# Reading swaps in a minibinder against a DUF1492 protein

The surface this binder covers is a long helix bearing both hydrophobic and charged side chains, the glycine-rich loop leading into it, and parts of neighbouring helices. It belongs to a DUF1492 domain-containing protein from Peptoniphilus. None of these designs has been made or assayed, so every structure and outcome is computed.

Target sequence: MNWEKEVISRLKNYNYRKEAITNLKSRIGYIESNLTSVKTVSIDKDPIKGGGSKQEDILINNIVEKDLLLRNLRYCQREVEELDKAFEILTNTEYEVIQKLYLVGYKINLKDICNEMGYSKSNIYNISHAATKKLALYLYGKLMTE

Starting binder, 93 residues: PPLVLVPVGDLDSDEAVDRDAAADEQETEEEGEELDDALAPEAPLYAKIFDWIGRQAEAKGYPPGSIKMRKYVIQKRRFDRFLERQERRERRQ

Predicted complex (target, then binder):
């Protein structure tokens, strides 16, 4: 019985995940630059006697961080791609309501939405509910019950 | 297996080594999932890095159970599984 909450959560995170994709790509590129330029030049040399394991730890941590960032990148890309495809099943009106209610990334003003679209609050919620039911069926194969 | 794990890493302070080992123990016991296939273009670079780290560990005499060796063993294992997966994929093509 959590399908509506799940759909709404994914909708609210949609634009955050799109921005995360950009940030993740930038961070991955930075790590790749570090791995290929300065620190990796010394790995062709003989081992350093004495000292701690700081250089080894830095290299290992960069590889591990890159792997984690790539997994998170793929996750965000998949989440966005699935919603992009799911949006195609909505009518233009349903999509507009979903955009204005959930895809803005900040506080909504329901009164402004109603005025802009020419709908009552009740009508906006009815359209939203119909849209989220379609999305739940598309994404999870589940029907939301009242 | 007693003091084999102690003498090698930082020789600056016995307490520093003990605290470092204790602090890192929690981090190094987790085996991540296999490395992501998106890393394939850089596999030769990673091979060089793991080879160098192994040579550093041998030169410094790090015990197999030390925190530093645990990180290497865990990540080397993930890298080896990753390479095996890449080889299987190439054979299917």
């Amino acid at each position: 019985m959590n399908w509506e909450k799940e759909v709404i959560s994914r909708l609210k995170n949609y634009n955050y995940r799109k921005e995360a994709i950009t940030n993740l790509k930038s961070r991955i590129g930075y790590i790749e630059s570090n791995l290929t330029s300065v620190k990796t030049v010394s790995i062709d040399k003989d081992p350093i006697k004495g000292g701690g394991s700081k250089q080894e730890d830095i290299l290992i941590n960069n590889i591990v961080e890159k792997d984690l960032l790539l997994r998170n990148l793929r996750y965000c890309q998949r989440e966005v791609e699935e919603l992009d495809k799911a949006f195609e099943i909505l009518t233009n009106t349903e999509y507009e309501v979903i955009q204005k209610l959930y895809l803005v990334g900040y506080k909504i003003n329901l009164k402004d939405i109603c005025n802009e679209m020419g709908y009552s609050k009740s009508n906006i919620y009815n359209i939203s509910h119909a849209a989220t039911k379609k999305l739940a069926l598309y994404l999870y194969g589940k029907l939301m019950t009242e | 297996p007693p003091l084999v794990l102690v003498p090698v890493g930082d020789l600056d302070s016995d307490e520093a080594v003990d605290r470092d080992a204790a602090a890192d123990e929690q981090e190094t016991e987790e085996e991540g999932e296999e490395l992501d296939d998106a890393l394939a273009p850089e596999a030769p670079l990673y091979a060089k890095i793991f080879d160098w780290i192994g040579r550093q560990a041998e030169a410094k005499g790090y015990p197999p159970g030390s925190i530093k060796m645990r990180k290497y063993v865990i990540q080397k294992r993930r890298f080896d599984r990753f390479l095996e997966r890449q080889e299987r994929r190439e054979r299917r093509q």

Each mutant is built on and compared with the reference, the best design so far. Swaps are always in the binder, and target residues are identified as such.

## 1. Y72E

The starting design has no reliable pose, so Y72, in helix 3, has no assignable contacts. What does glutamate do here?

Result: Predicted binding is weaker, and the swap is dropped. The mutant also lacks a reliable pose, so contacts offer no explanation.

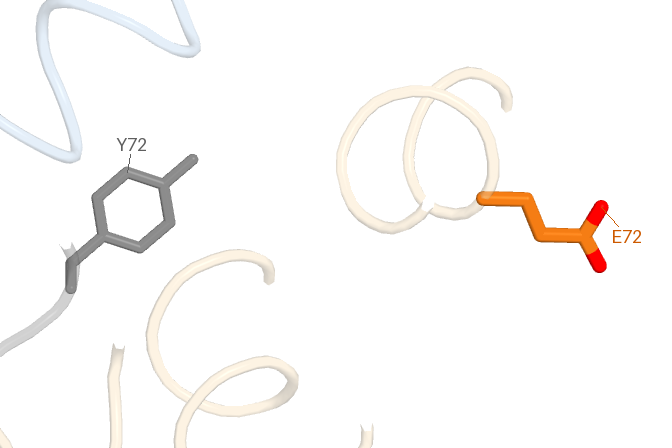
Y72E, with the old binder laid onto the new pose and no target residue near enough to draw; close-ups show old side chains in gray, new ones in orange and target residues in blue. Dashes in these pictures mark polar contacts in a single prediction; the text follows the consensus of the predictions, so the two can differ.

## 2. K60E

K60, in helix 2, likewise has no known partners. How does reversing its charge fare?

Result: The mutant ranks worse and is set aside. Its placement remains too uncertain to suggest why.

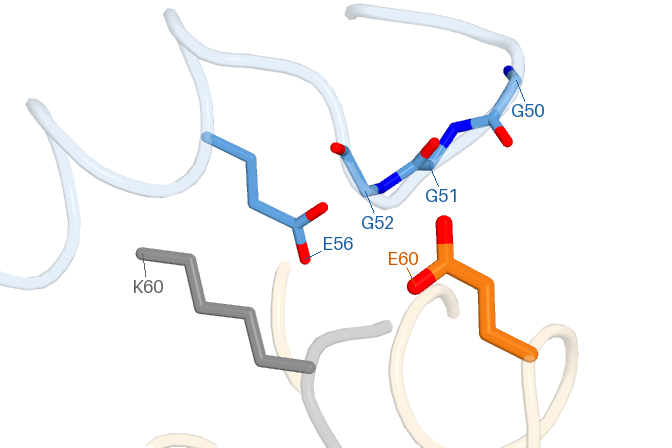
K60E near target G50, G51, G52 and E56, with the old binder laid onto the new pose.

## 3. Q75A

Q75 lies in helix 3, also without assignable contacts. What follows from trimming it to alanine?

Result: Predicted binding is far stronger, and this becomes the reference. A defined pose appears, with A75 just brushing target I63 and V64. Alanine adds little contact itself, so it probably lets the helix settle against a hydrophobic patch that a longer, polar side chain obstructs.

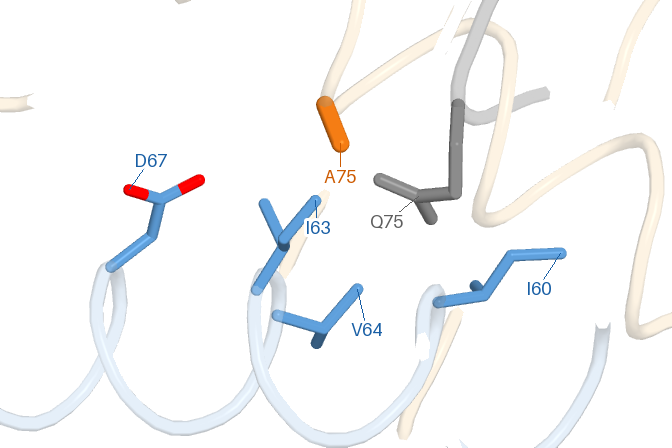
Q75A with target I60, I63, V64 and D67.

## 4. V8A, L39W, W52Y, K68T

V8, in the N-terminal loop, grazes target E65 and L69. In helix 2, L39 grazes target L70, and W52 rests on target I43, Q55, E56 and L59. K68, in helix 3, forms a salt bridge with target D57 and lies against target I60. What do these swaps do together?

Result: Predicted binding is about the same, so the reference stays. Y52 keeps all of tryptophan's partners, suggesting that another aromatic ring can serve. A8 still grazes target E65, W39 meets target D67, and T68 hydrogen-bonds to target D57. Individual gains and losses could be cancelling.

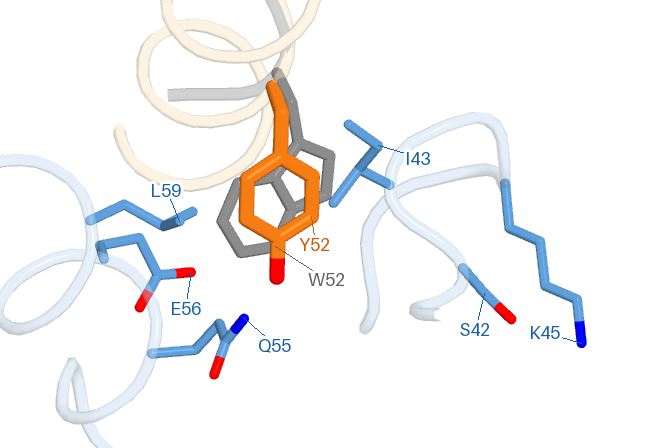
W52Y with target S42, I43, K45, Q55, E56 and L59.

## 5. L3I, D12T, W52E, K71H

In the N-terminal loop, L3 has no steady partner and D12 grazes target N61. W52 covers the patch around target I43 and L59, while K71, in helix 3, lies on target I60 and hydrogen-bonds to target N61. How does this set compare?

Result: It ranks far worse and is discarded. No reliable pose survives. Putting glutamate on a partly hydrophobic patch beside target E56 is a plausible cause, as is losing K71, but neither is isolated.

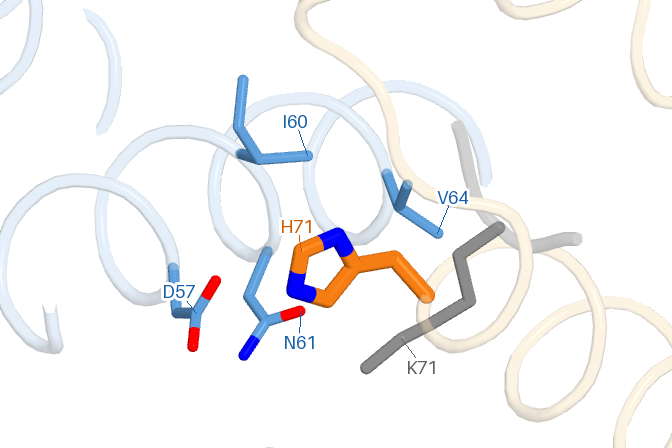
K71H with target D57, I60, N61 and V64.

## 6. E27R

E27, in a loop, makes only faint contact with target R71. What does a positive charge do here?

Result: The ranking hardly moves, and E27 stays. R27 forms a salt bridge with target D67 but also lies against the like-charged target R71, so attraction and repulsion may offset each other.

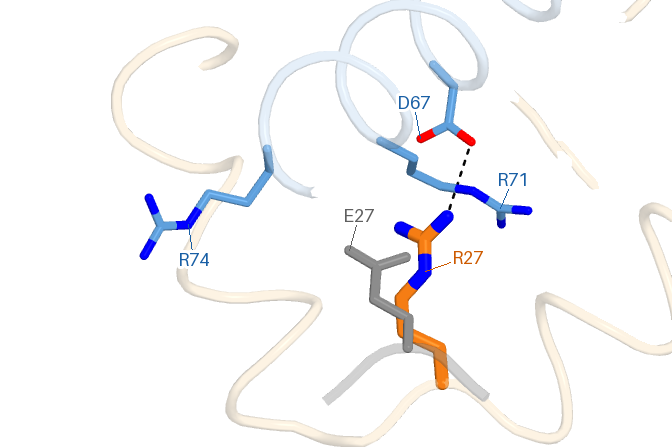
E27R with target D67, R71 and R74.

## 7. E42W

E42, in helix 2, sits close to another acid, target E32. How does tryptophan compare?

Result: The swap is expected to help and joins the reference. W42 lies against target E32, probably relieving charge repulsion while adding nonpolar contact.

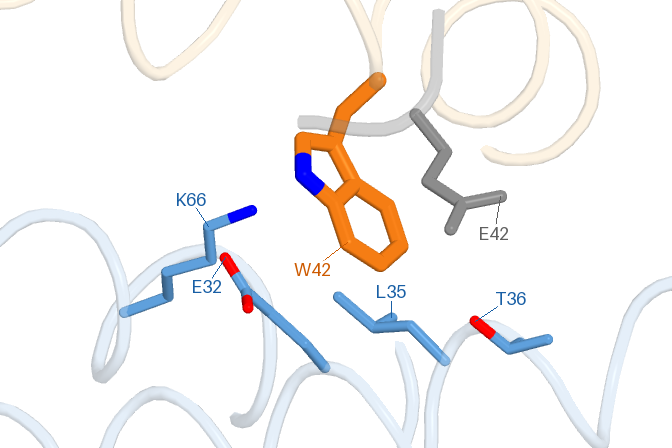
E42W with target E32, L35, T36 and K66.

## 8. V4L, K48E, K60N, K68L

V4, in the N-terminal loop, has no steady partner. In helix 2, K48 grazes target I43 and D44, while K60 bonds to the backbone of target G52 and pairs with target E56. K68 touches target S53, D57 and I60, with a salt bridge to the aspartate. What is the combined effect?

Result: Predicted binding is stronger, and all four swaps carry forward. L4 meets target N72, E48 grazes target I43, and N60 hydrogen-bonds to the backbone of target I48 and G50. L68 nestles against target E56, D57 and I60. Binder P2 and L3 also gain contacts, with target N13, R17 and Y75. Better packing may outweigh the lost salt bridges, though no single swap can take credit.

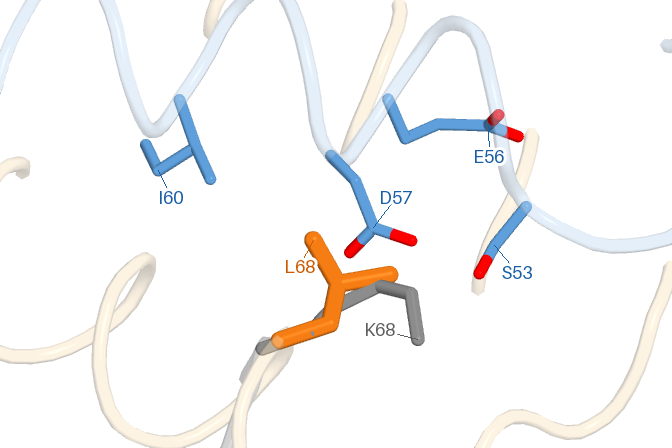
K68L with target S53, E56, D57 and I60.

## 9. L3P, A38R, L39H, R55D

L3 now lies on target N13 and Y16, its backbone bonded to target R17. In helix 2, A38 rests on target L70, L39 grazes the same leucine, and R55 bonds to the backbone of target K45. What happens when all four change?

Result: These swaps are expected to hurt and are not kept. P3 loses steady contact, and D55 merely grazes target P47. H39 and R38 gain hydrogen bonds to target D67 and Q77, respectively, but R38 approaches positively charged target R74. That repulsion or the lost backbone bonds may outweigh the gains.

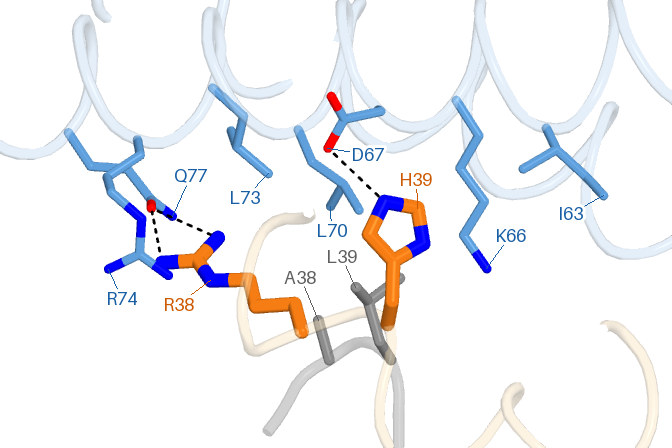
A38R and L39H with target I63, K66, D67, L70, L73, R74 and Q77.

## 10. A59Y

A59, in helix 2, rests against target P47. What does a large ring do here?

Result: Predicted binding is essentially unchanged, and alanine stays. Y59 spreads across target P47, I48 and K49. Extra contact with this possibly flexible loop seems to bring little.

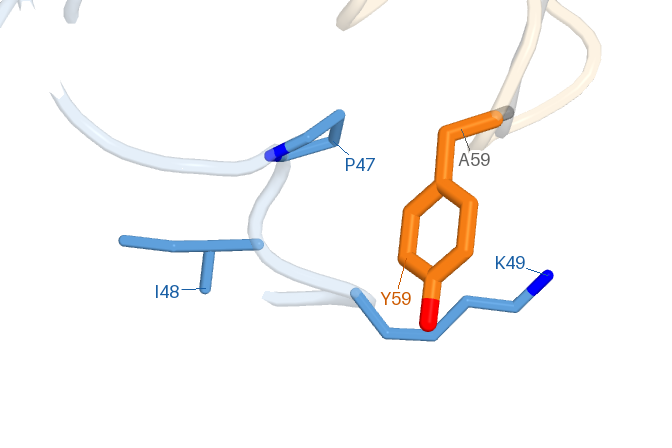
A59Y with target P47, I48 and K49.

## 11. W42N, Q56R, N60K, I67V

W42 lies on target E32 and L35. Q56, in helix 2, touches target P47 and hydrogen-bonds to target E56 and the backbone of target I48. N60 bonds to the same loop, while I67, in helix 3, has no steady partner. How does this mutant fare?

Result: It ranks worse, leaving the reference in place. R56 and K60 both bond to the target loop's backbone, and R56 pairs with target E56. However, N42 only grazes target E32 and K66, V67 stays out of contact, and binder R55 loses its backbone bond. Lost packing at 42 or crowded positive charges could be responsible.

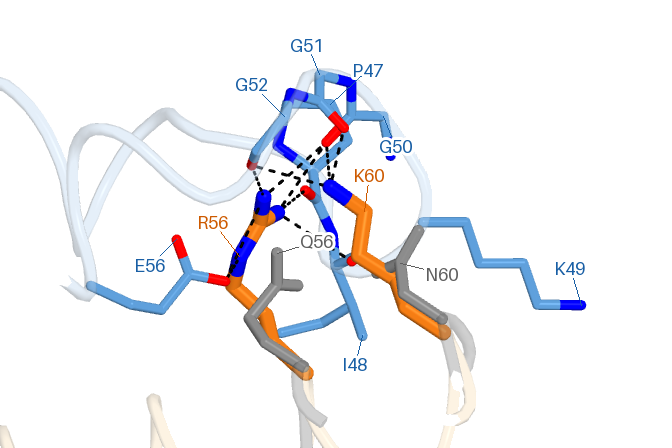
Q56R and N60K with target P47, I48, K49, G50, G51, G52 and E56.

## 12. P2D

P2, near the binder's N-terminus, bonds through its backbone to target R17 and Y75. What does aspartate change?

Result: The two designs rank about alike, and proline is retained. D2 keeps the bond to target R17 but not the one to target Y75. Because the contact runs through the backbone, the side chain probably matters little.

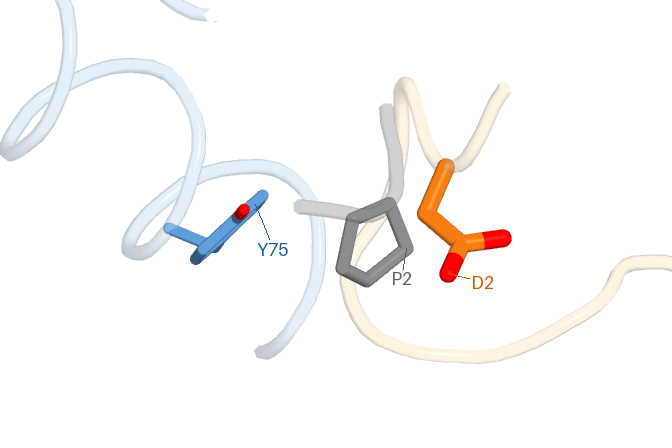
P2D with target Y75.

## 13. F50R

F50, in helix 2, sits on target I60 and I63. What is the effect of arginine?

Result: Predicted binding is far weaker, and the swap is rejected. R50 finds no steady partner and the pose shifts. The two isoleucines offer nothing to balance a charge, so the ring covering them is likely a central anchor.

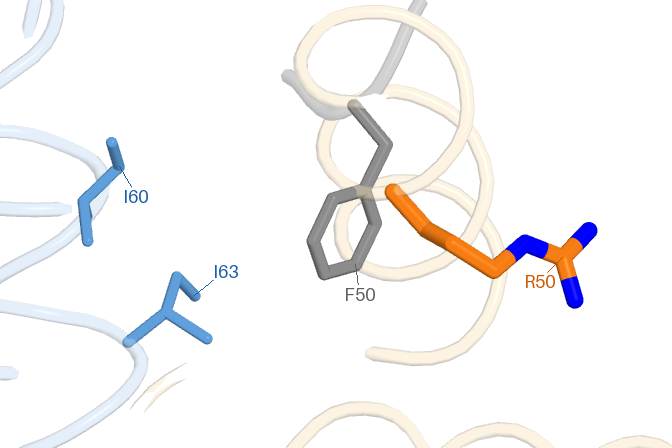
F50R with target I60 and I63.

## 14. L4R

L4 lies against target N72. How does arginine fare in this loop position?

Result: It is expected to make little difference, so L4 stays. R4 only brushes target N72 and Y75, and binder P2 and L3 lose contacts, while binder Y62 gains a bond to the backbone of target G52. The binder's tip appears to contribute little.

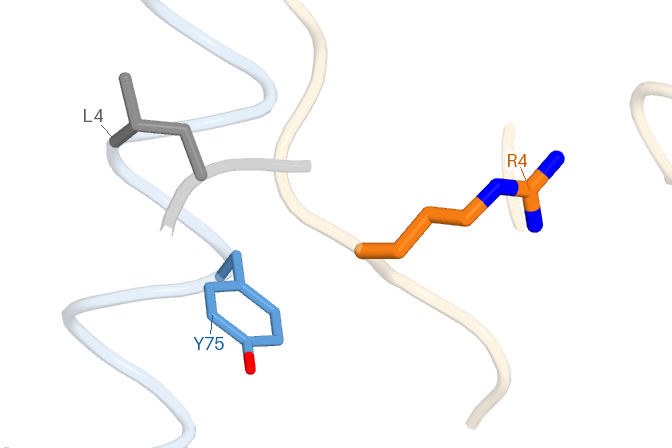
L4R with target Y75, the old binder laid onto the new pose.

## 15. Y62G

Y62, in the loop between helices 2 and 3, rests on target S53 and E56 and hydrogen-bonds to the latter. What follows from removing its side chain?

Result: The swap is expected to hurt, and tyrosine is kept. G62 makes no steady contact and may loosen the loop. Contacts at the binder's tip also go, but L4R loses those without penalty, so the missing tyrosine is the likelier cause.

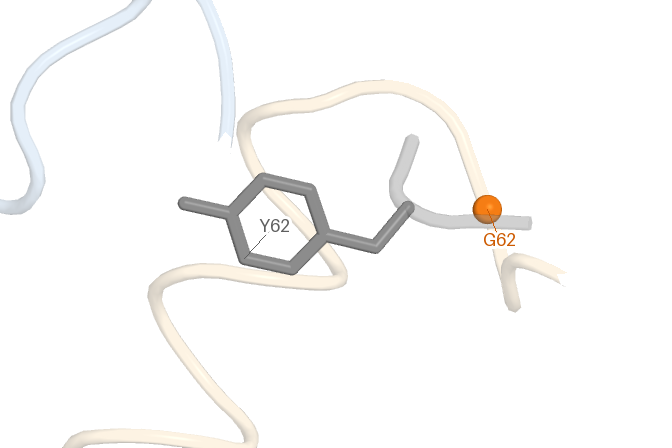
Y62G, with the old binder laid onto the new pose and no target residue near enough to draw.

## 16. W42L

W42 covers target E32 and L35. How does a smaller hydrophobic side chain compare?

Result: Predicted binding holds about level, and W42 stays. L42 packs against target E32 alone. This suggests that the gain from E42W comes from replacing an acid with something nonpolar, rather than from the ring itself.

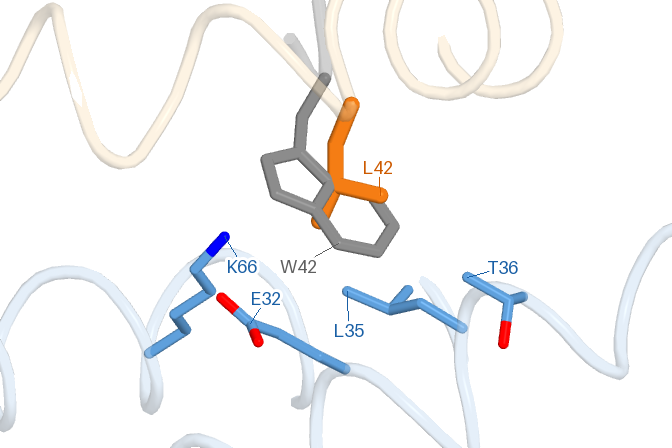
W42L with target E32, L35, T36 and K66.

## 17. P7S, L11H, E31K, K71I

In the N-terminal loop, P7 grazes target L68, and L11 lies on target N61 and E65. E31, in helix 2, grazes target R71. K71 rests on target I60 and bonds to target N61. What do these swaps do?

Result: The mutant ranks far worse, has no reliable pose and is dropped. Both mutants that lose the pose replace K71, which hints at its importance, but each carries other swaps. Here, disturbing L11 or placing lysine near target R71 could also be responsible.

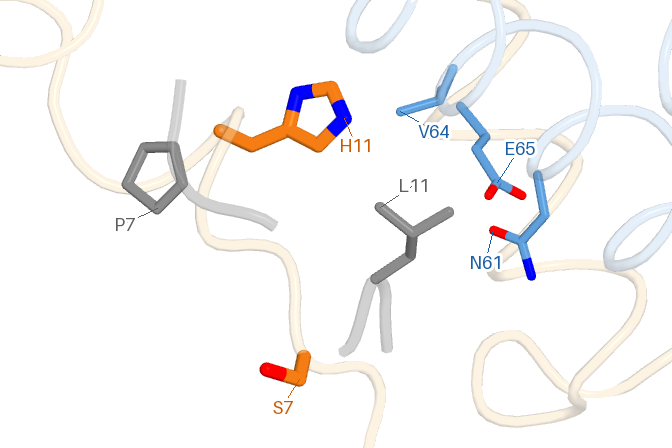
L11H and P7S with target N61, V64 and E65, the mutant laid onto the earlier design's pose.

## What the target wants

The best design is mutant 8, carrying V4L, K48E, K60N, K68L, E42W and Q75A. It ranks far better than the start and has a confidently modelled interface.

Final binder: PPLLLVPVGDLDSDEAVDRDAAADEQETEEEGEELDDALAPWAPLYAEIFDWIGRQAEANGYPPGSILMRKYVIAKRRFDRFLERQERRERRQ

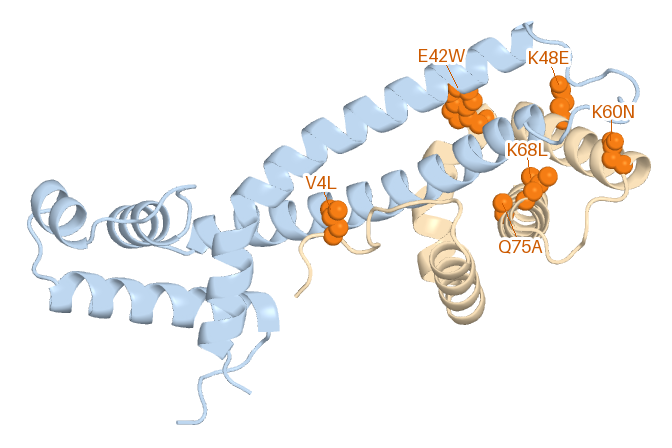
The final complex, with the target pale blue, the binder pale orange and side chains that differ from the start as orange spheres.

The predictions favor hydrophobic cover for target L59, I60 and I63, supplied by binder Y46, I49, F50, W52, I53 and L68. The clearest single-swap evidence supports phenylalanine at 50 and a small alanine at 75. They also favor tyrosine at binder 62, against target S53 and E56, and tryptophan or leucine at binder 42, beside target E32.

Around this core, binder R55, Q56 and N60 hydrogen-bond to the target loop's backbone, and binder K71 bonds to target N61. These contacts, like an aromatic ring at binder 52, seem worth keeping, though their evidence comes from combined swaps. Binder positions 2, 4, 27 and 59 tolerate the single swaps tried.

The predictions argue against a charge on the isoleucine patch, an acid facing target E32, a long polar side chain at binder 75, and stripping away binder Y62. Added salt bridges or contacts at the rim do not by themselves ensure stronger predicted binding.